Biochemist: Which surface of the target, the bacterial addiction module toxin RelE, does this nanobody cover? Residues are numbered sequentially along each chain, not by an antibody scheme.

Target: MKVIRFLGDSLKCLRSFPEGARQDSGYQLDKVQRGEQPDDFKPMPSIGKGVEEIRIWDESGTFRIIYTARLADAVFVLHAFQKKTQATSRKDIDLAKFRYSELMKVFK

Starting nanobody: QLQLVESGGGLVQAGGSMRLSCAASRNVNDAVMGWHRQAPGKQRELVAKITRTYTRYADSVKGRFTISRDNTKNTVYLQMNSLKVEDTAVYYCAARFFGSDETYWGQGTQVTVSS

Structure prediction before any mutation:
Amino acid sequence: MKVIRFLGDSLKCLRSFPEGARQDSGYQLDKVQRGEQPDDFKPMPSIGKGVEEIRIWDESGTFRIIYTARLADAVFVLHAFQKKTQATSRKDIDLAKFRYSELMKVFK
Amino acid sequence: QLQLVESGGGLVQAGGSMRLSCAASRNVNDAVMGWHRQAPGKQRELVAKITRTYTRYADSVKGRFTISRDNTKNTVYLQMNSLKVEDTAVYYCAARFFGSDETYWGQGTQVTVSS
């Protein structure tokens, strides 16, 4: 079972999700730690190789968790956020890109 | 393009049981399926949801209701036990395919629990 590491304030962001979205997110991240794919996900190659987005539909809104599990025997959570519009904001994508680039410096 | 058709609603006495069915017009294996309900004068609320194997329930129905699916029949079920008068509502089936932001709704089926 892979360890999980939360980059930057991503754990704080995940903990701020409404209870239902937190429960769903925890379940999907646990699947990833066991080496399984999330139920609803999207590859995010624009952020980096092996980066994926967990997609959570909750009655309170739509939530996203951007992560990678392909750099070591670990799951790295790059960002967690509530989607405010149909399009993922550029701010959220850029934050995930930044954190991925910082992570990659460790794995040179 | 998905059609959802609920069935199984009706009148039942408190303490009784009822099973709702939701038939989908196509394969829904790659969808979040759910049951919602709307009581008179209230907002629509989540009752239960299911992805492939993960389920979550509203606190008010936990331990009494069970959501399940039969992928060979493209059908989702809601088994309702120990029914209470406060469970009286129109029950709606909902689906959202993975990767989509679009939610499909059925027409609803009335469940009435009498004392």
């Amino acid at each position: 079972m892979k360890v999980i590491r939360f980059l930057g304030d991503s754990l704080k962001c995940l903990r701020s999700f409404p209870e239902g979205a937190r429960q769903d997110s925890g379940y999907q991240l646990d699947k990833v730690q066991r080496g399984e794919q999330p139920d609803d996900f999207k590859p995010m190659p624009s952020i980096g190789k092996g980066v994926e987005e967990i997609r959570i539909w909750d009655e309170s809104g739509t939530f996203r968790i951007i992560y990678t599990a392909r750099l070591a025997d670990a799951v790295f959570v790059l960002h967690a956020f509530q989607k405010k519009t149909q399009a993922t904001s550029r701010k959220d994508i850029d934050l995930a890109k930044f954190r991925y680039s910082e992570l990659m410096k460790v794995f040179k | 393009q998905l059609q959802l058709v609920e069935s199984g609603g009706g009148l039942v006495q408190a303490g009784g049981s009822m099973r709702l069915s939701c038939a989908a017009s196509r394969n829904v294996n790659d969808a979040v399926m759910g049951w919602h309900r709307q009581a008179p004068g209230k907002q629509r609320e989540l009752v239960a949801k299911i992805t492939r194997t993960y389920t979550r329930y509203a606190d008010s129905v936990k331990g009494r209701f069970t959501i399940s699916r039969d992928n060979t029949k493209n059908t989702v079920y809601l088994q309702m036990n120990s029914l209470k008068v406060e469970d009286t509502a129109v029950y709606y089936c909902a689906a959202r395919f993975f990767g989509s932001d679009e939610t499909y709704w059925g027409q609803g089926t009335q469940v009435t629990v009498s004392s």

Structural biologist: It covers a helix carrying Asp24 and Tyr27, a loop with Asp39 and Asp40, and strands bearing Arg55, Trp57 and Arg64. The nanobody's CDR2 meets the helix and the loop, CDR3 spans the loop and the strands, and CDR1 touches the target's Trp57. All structures, and all verdicts on whether binding rises, falls or holds, are computed rather than measured.

Biochemist: What does Y54I do in the binder's CDR2?

Structural biologist: It comes out far behind the parent, meaning the best design so far. Tyr54 hydrogen-bonds to the target's Asp24 and rests against both Asp24 and Tyr27. Isoleucine has neither ring nor hydroxyl, which may be why, but the mutant has no reliable modelled placement to inspect.

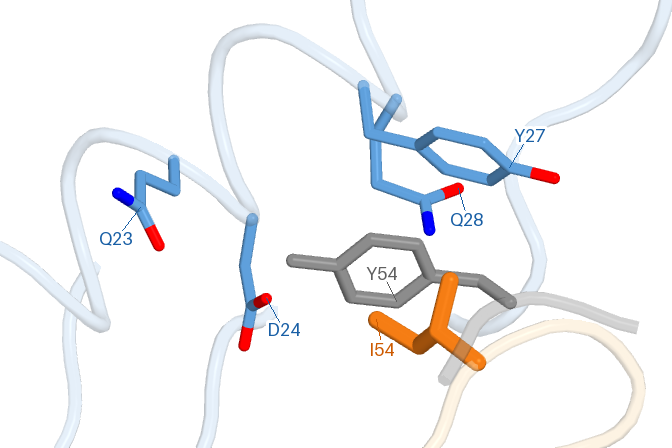
Y54I, with the old side chain in gray, the new one in orange, and target residues Gln23, Asp24, Tyr27 and Gln28 in blue. Dashes in these pictures mark polar contacts in a single prediction; the description keeps to bonds found in a majority of the models.

Biochemist: And leucine there, Y54L?

Structural biologist: That mutant ranks lower. Leucine still touches the target's Asp24 and Tyr27, but the hydrogen bond is gone. Elsewhere, binder Gly99 loses a backbone bond to target Arg55, and binder Glu45 and Arg96 approach like charges, target Glu59 and Arg64. Packing alone seems insufficient here.

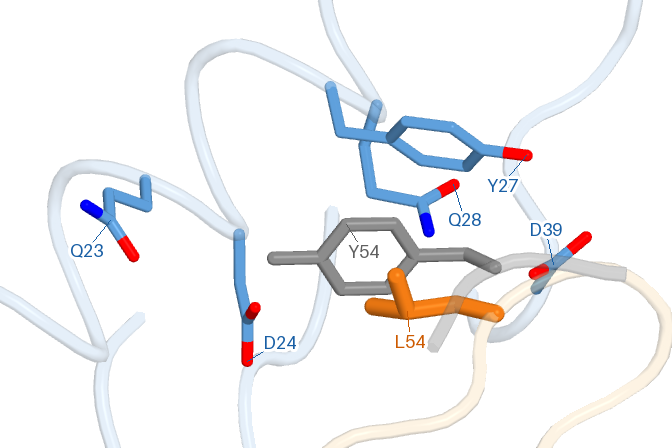
Y54L beside target residues Gln23, Asp24, Tyr27, Gln28 and Asp39.

Biochemist: How does F98R fare in CDR3?

Structural biologist: It is predicted to be neutral, so the parent stays. Phe98 lies against the target's Asp39 and Asp40, whereas arginine meets Asp39 and Phe41 as the binder shifts. Binder Val32 gains contact with the acidic loop and Leu46 with target Trp57, while binder Gly99 and Asp101 lose links to the target. These changes may cancel.

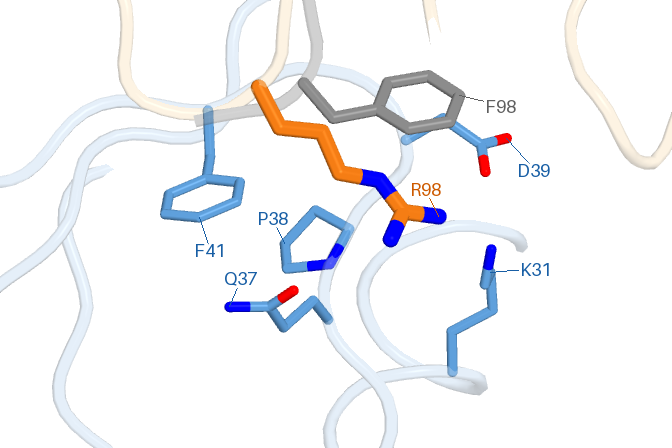
F98R near target residues Asp39 and Phe41, with the old binder laid onto the new pose.

Biochemist: What about Y54H?

Structural biologist: It comes out behind in the prediction. Histidine keeps the hydrogen bond to target Asp24 and the contact with Tyr27, but no longer packs against Asp24. Binder Gly99 again loses its bond to target Arg55. The smaller ring probably fills the site less well.

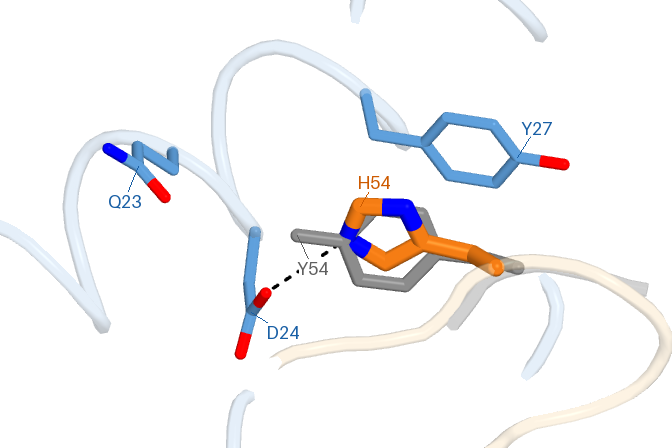
Y54H with target residues Gln23, Asp24 and Tyr27.

Biochemist: How does K49R compare, also in CDR2?

Structural biologist: It is predicted to be deleterious. Lys49 forms a salt bridge with target Asp24 and hydrogen-bonds to the backbone of Trp57. Arginine keeps that bond and leans on Trp57, but loses the salt bridge. The placement of the positive charge appears to matter.

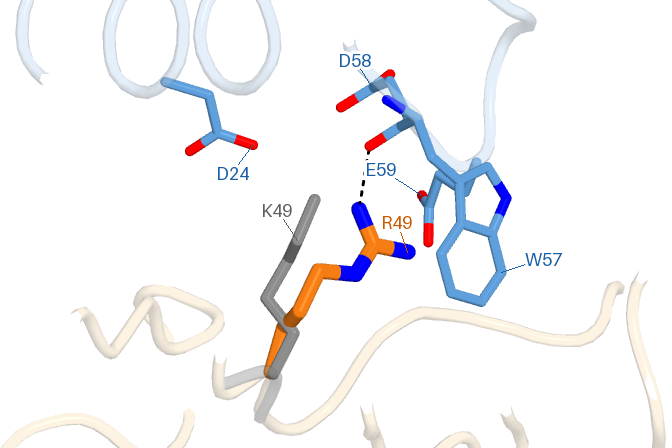
K49R among target residues Asp24, Trp57, Asp58 and Glu59.

Biochemist: What happens with Y54D?

Structural biologist: It ranks far lower. No dependable binding arrangement emerges to compare with tyrosine's contacts. Plausibly, aspartate both removes the ring that lies on target Tyr27 and brings a negative charge next to Asp24.

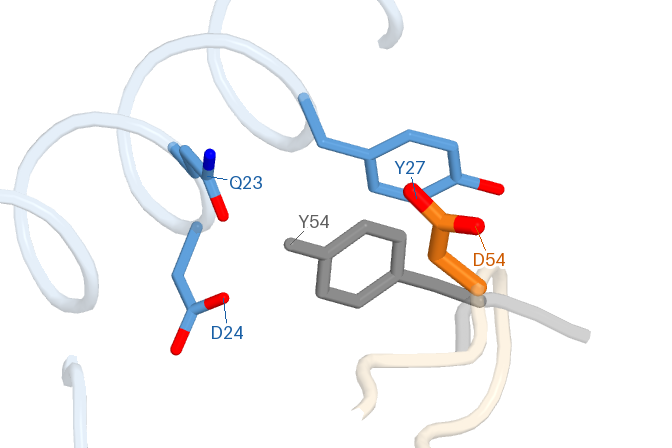
Y54D laid onto the earlier design's pose, near target residues Gln23, Asp24 and Tyr27.

Biochemist: And its neighbour in CDR2, T55A?

Structural biologist: The mutant ranks level with the parent and is not kept. Neither threonine nor alanine touches the target consistently, which likely explains the tolerance.

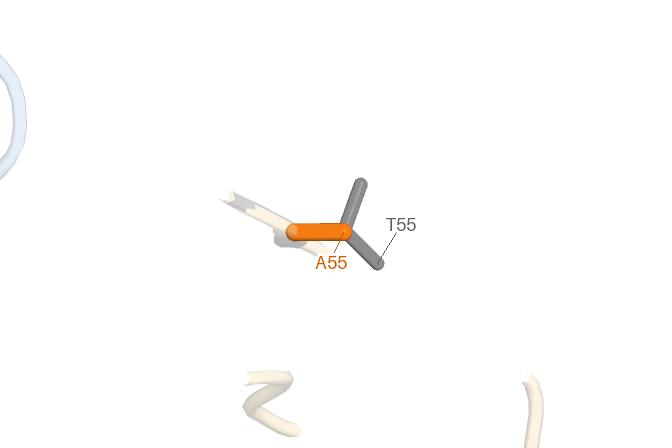
T55A, with no target residue close enough to be drawn.

Biochemist: What does F98Y give?

Structural biologist: It comes out ahead in the prediction and becomes the parent. Tyrosine covers target Asp39 and Asp40 as phenylalanine does, and binder Thr53 gains packing against target Tyr27. A more polar ring may suit the acidic loop, though no new hydrogen bond from the hydroxyl accounts for the gain.

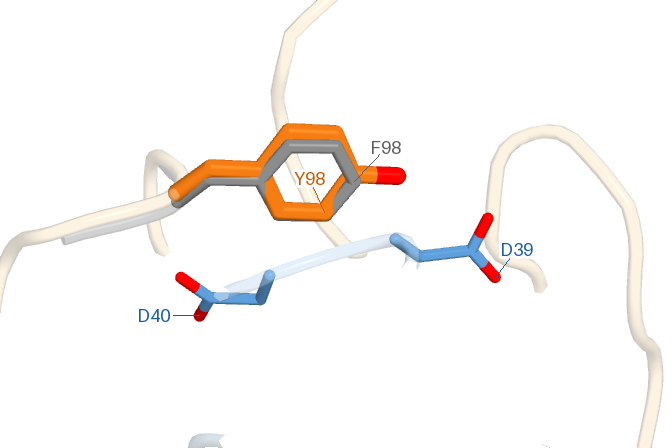
F98Y beside target residues Asp39 and Asp40.

Biochemist: What about G99L, next along CDR3?

Structural biologist: It is predicted to be strongly deleterious. The backbone of Gly99 hydrogen-bonds to target Asp40 and Arg55, whereas the mutant cannot be placed with confidence. That close approach probably needs glycine's small size or flexibility.

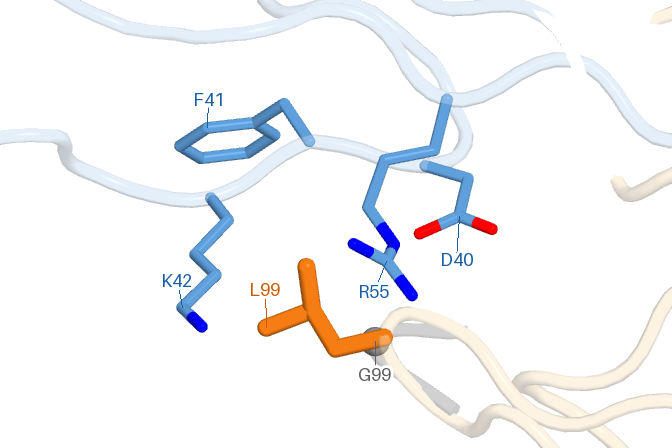
G99L laid onto the earlier design's pose, with target residues Asp40, Phe41, Lys42 and Arg55.

Biochemist: How does K49L do?

Structural biologist: It falls far behind in the prediction, and its position on the target is uncertain. Leucine's side chain can supply neither lysine's salt bridge to target Asp24 nor its bond to the Trp57 backbone. Arginine retains the latter, which may explain its milder penalty.

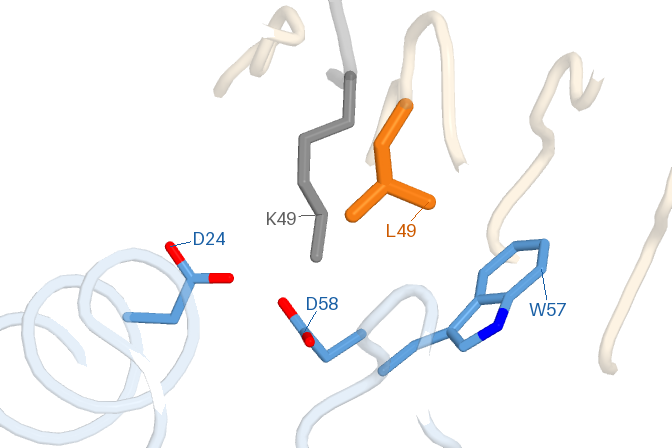
K49L with target residues Asp24, Trp57 and Asp58.

Biochemist: And T51N in CDR2?

Structural biologist: This one ranks lower. Asparagine, like threonine, touches and hydrogen-bonds to target Asp39, so the local contacts do not explain it. Binder His36 loses contact with target Trp57, which might contribute.

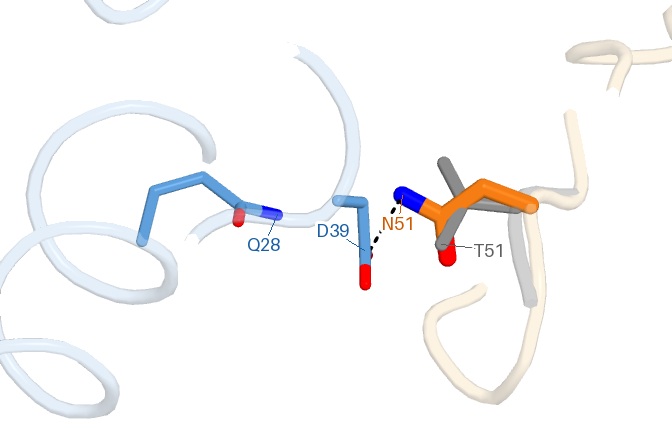
T51N near target residues Gln28 and Asp39.

Biochemist: What is the effect of T53L in that loop?

Structural biologist: The prediction puts it far behind. In the parent, Thr53 nestles against target Tyr27 and hydrogen-bonds to both Tyr27 and Asp39. Leucine yields no trustworthy model of the complex, presumably because a bulkier group without a hydroxyl cannot bridge helix and loop.

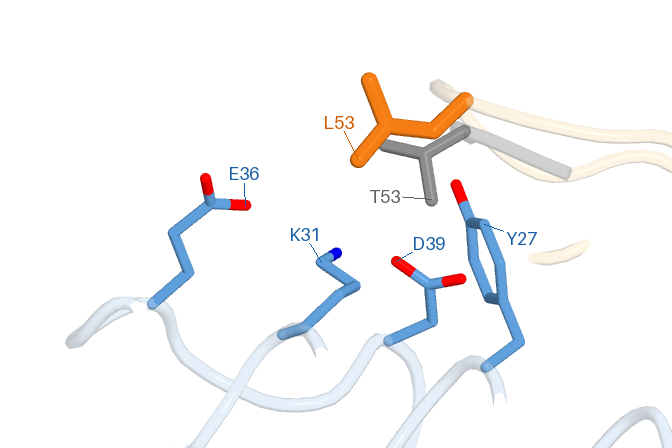
T53L among target residues Tyr27, Lys31, Glu36 and Asp39.

Biochemist: What about V32N in CDR1?

Structural biologist: It ranks higher and is carried forward alongside F98Y. Valine only rests on target Trp57. Asparagine preserves that contact and adds a hydrogen bond to target Asp40, while binder Thr53 gains a backbone bond to target Asp39. A small amide seems well suited to sitting between an aromatic ring and a carboxylate.

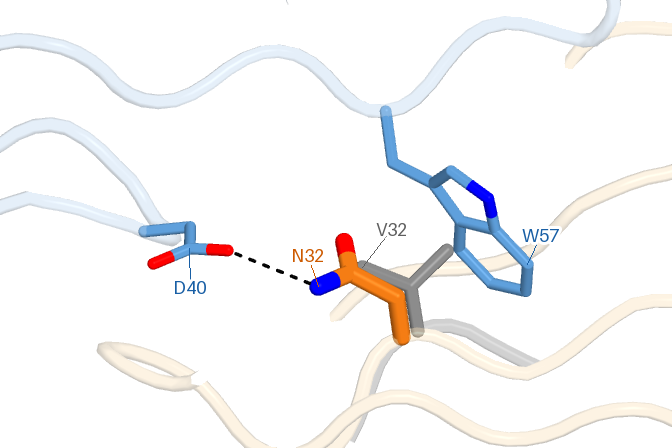
V32N with target residues Asp40 and Trp57.

Biochemist: And N32D at the same position?

Structural biologist: That is predicted to be deleterious. Aspartate loses the bond to target Asp40 and only grazes Trp57, and binder Thr51, Arg52 and Thr53 lose contacts with target Asp39. The likely cause is that a hydrogen-bond donor becomes a negative charge facing an acidic loop.

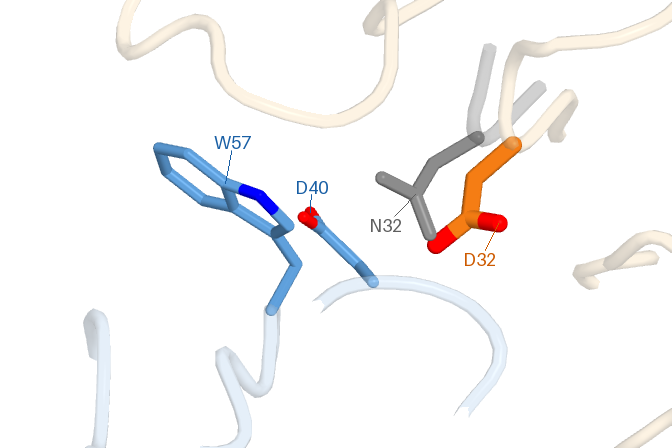
N32D beside target residues Asp40 and Trp57.

Biochemist: How does S100D fare in CDR3?

Structural biologist: The prediction is about unchanged, and serine stays. Either residue bonds to target Arg55 through its backbone, so the side chain may matter little. The added charge forms no salt bridge.

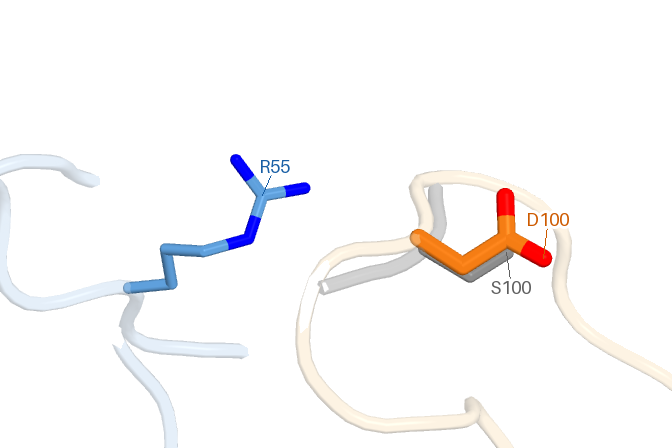
S100D next to target residue Arg55.

Biochemist: What does N32F do?

Structural biologist: It ranks far below the parent. Phenylalanine touches target Asp40 and Trp57 but cannot make asparagine's hydrogen bond. Binder Thr51 and Arg52 also lose contacts with target Asp39, and binder Thr53 its bond to target Lys31, suggesting that the bulky ring disturbs CDR2.

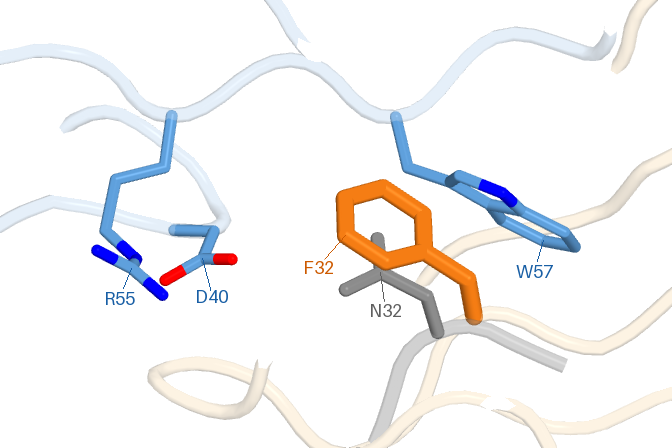
N32F among target residues Asp40, Arg55 and Trp57.

Biochemist: And T103F in CDR3?

Structural biologist: It comes out far behind in the prediction. Both side chains contact target Trp57, but in the mutant, binder Arg96 loses a hydrogen bond to target Thr62 and sits near the positive charge of target Arg55. Crowding around the tryptophan is a possible reason.

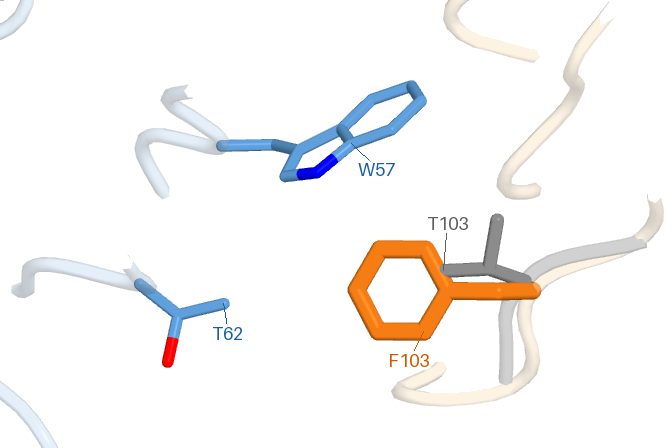
T103F with target residues Trp57 and Thr62.

Biochemist: What happens with R96L, also in CDR3?

Structural biologist: It is predicted to be beneficial and joins the parent. Leucine lies against target Trp57 as arginine does, although the bond to target Thr62 disappears, as does binder Arg56's contact with target Gln23. No added contact explains the gain. Perhaps it helps to remove a positive charge near the target's Arg55 and Arg64.

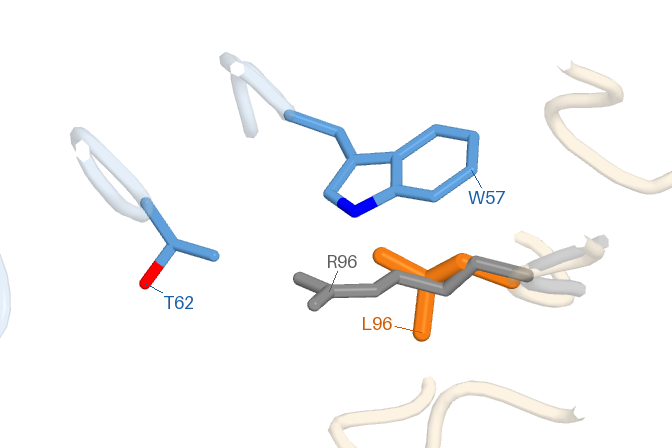
R96L beside target residues Trp57 and Thr62.

Biochemist: And L96I?

Structural biologist: It is neutral in the prediction, so leucine remains. Isoleucine also rests on target Trp57, suggesting that either aliphatic shape serves. Binder Asp59 comes near target Glu19, a like charge, with no evident net cost.

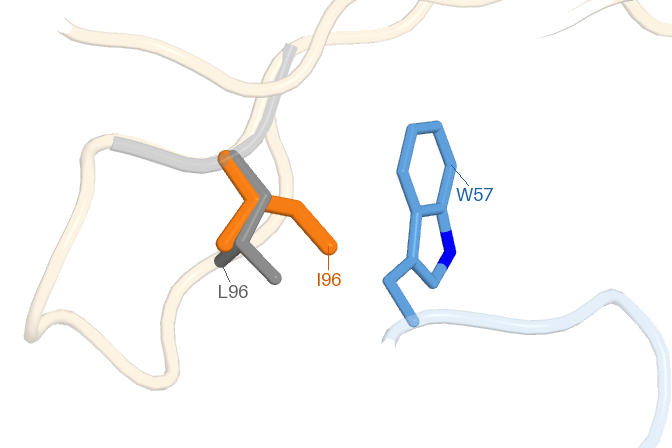
L96I next to target residue Trp57.

Biochemist: Which design is best overall?

Structural biologist: The one carrying V32N, R96L and F98Y. It ranks far higher than the starting nanobody, and its interface is predicted with confidence.

Final nanobody: QLQLVESGGGLVQAGGSMRLSCAASRNVNDANMGWHRQAPGKQRELVAKITRTYTRYADSVKGRFTISRDNTKNTVYLQMNSLKVEDTAVYYCAALFYGSDETYWGQGTQVTVSS

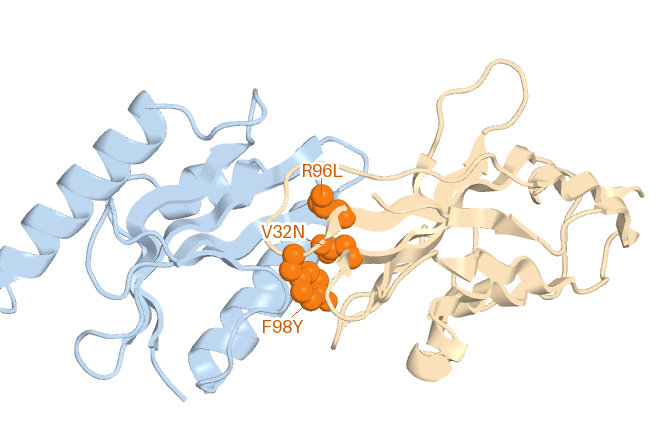
The whole final complex, with the target pale blue, the binder pale orange, and the side chains that differ from the start as orange spheres.

Biochemist: So what does this target want from a binder?

Structural biologist: Against the target's helix, the predictions favor Lys49 to pair with Asp24, and Tyr54 to combine a hydrogen bond with broad packing. Along its acidic loop, they favor small, neutral hydrogen-bond donors, namely binder Asn32, Thr51 and Thr53, plus the ring of Tyr98. Around target Trp57, they prefer leucine or isoleucine at binder position 96 and the compact Thr103. Binder Gly99 is best retained for its backbone bonds.

The model also has binder Arg56 forming salt bridges with target Asp24 and Asp58, and binder Asp101 with target Arg55, Arg64 and Lys83, though no mutant tests them. Binder positions 55 and 100 tolerate the mutations tried.

In the binder, the predictions disfavor bulky hydrophobic groups at 32, 53, 99 and 103, negative charge at 32 or 54, and aliphatic replacements at 49 or 54. Even swaps that preserve charge or polarity, such as K49R, T51N and Y54H, rank lower, so the geometry of these side chains appears to matter along with their chemistry.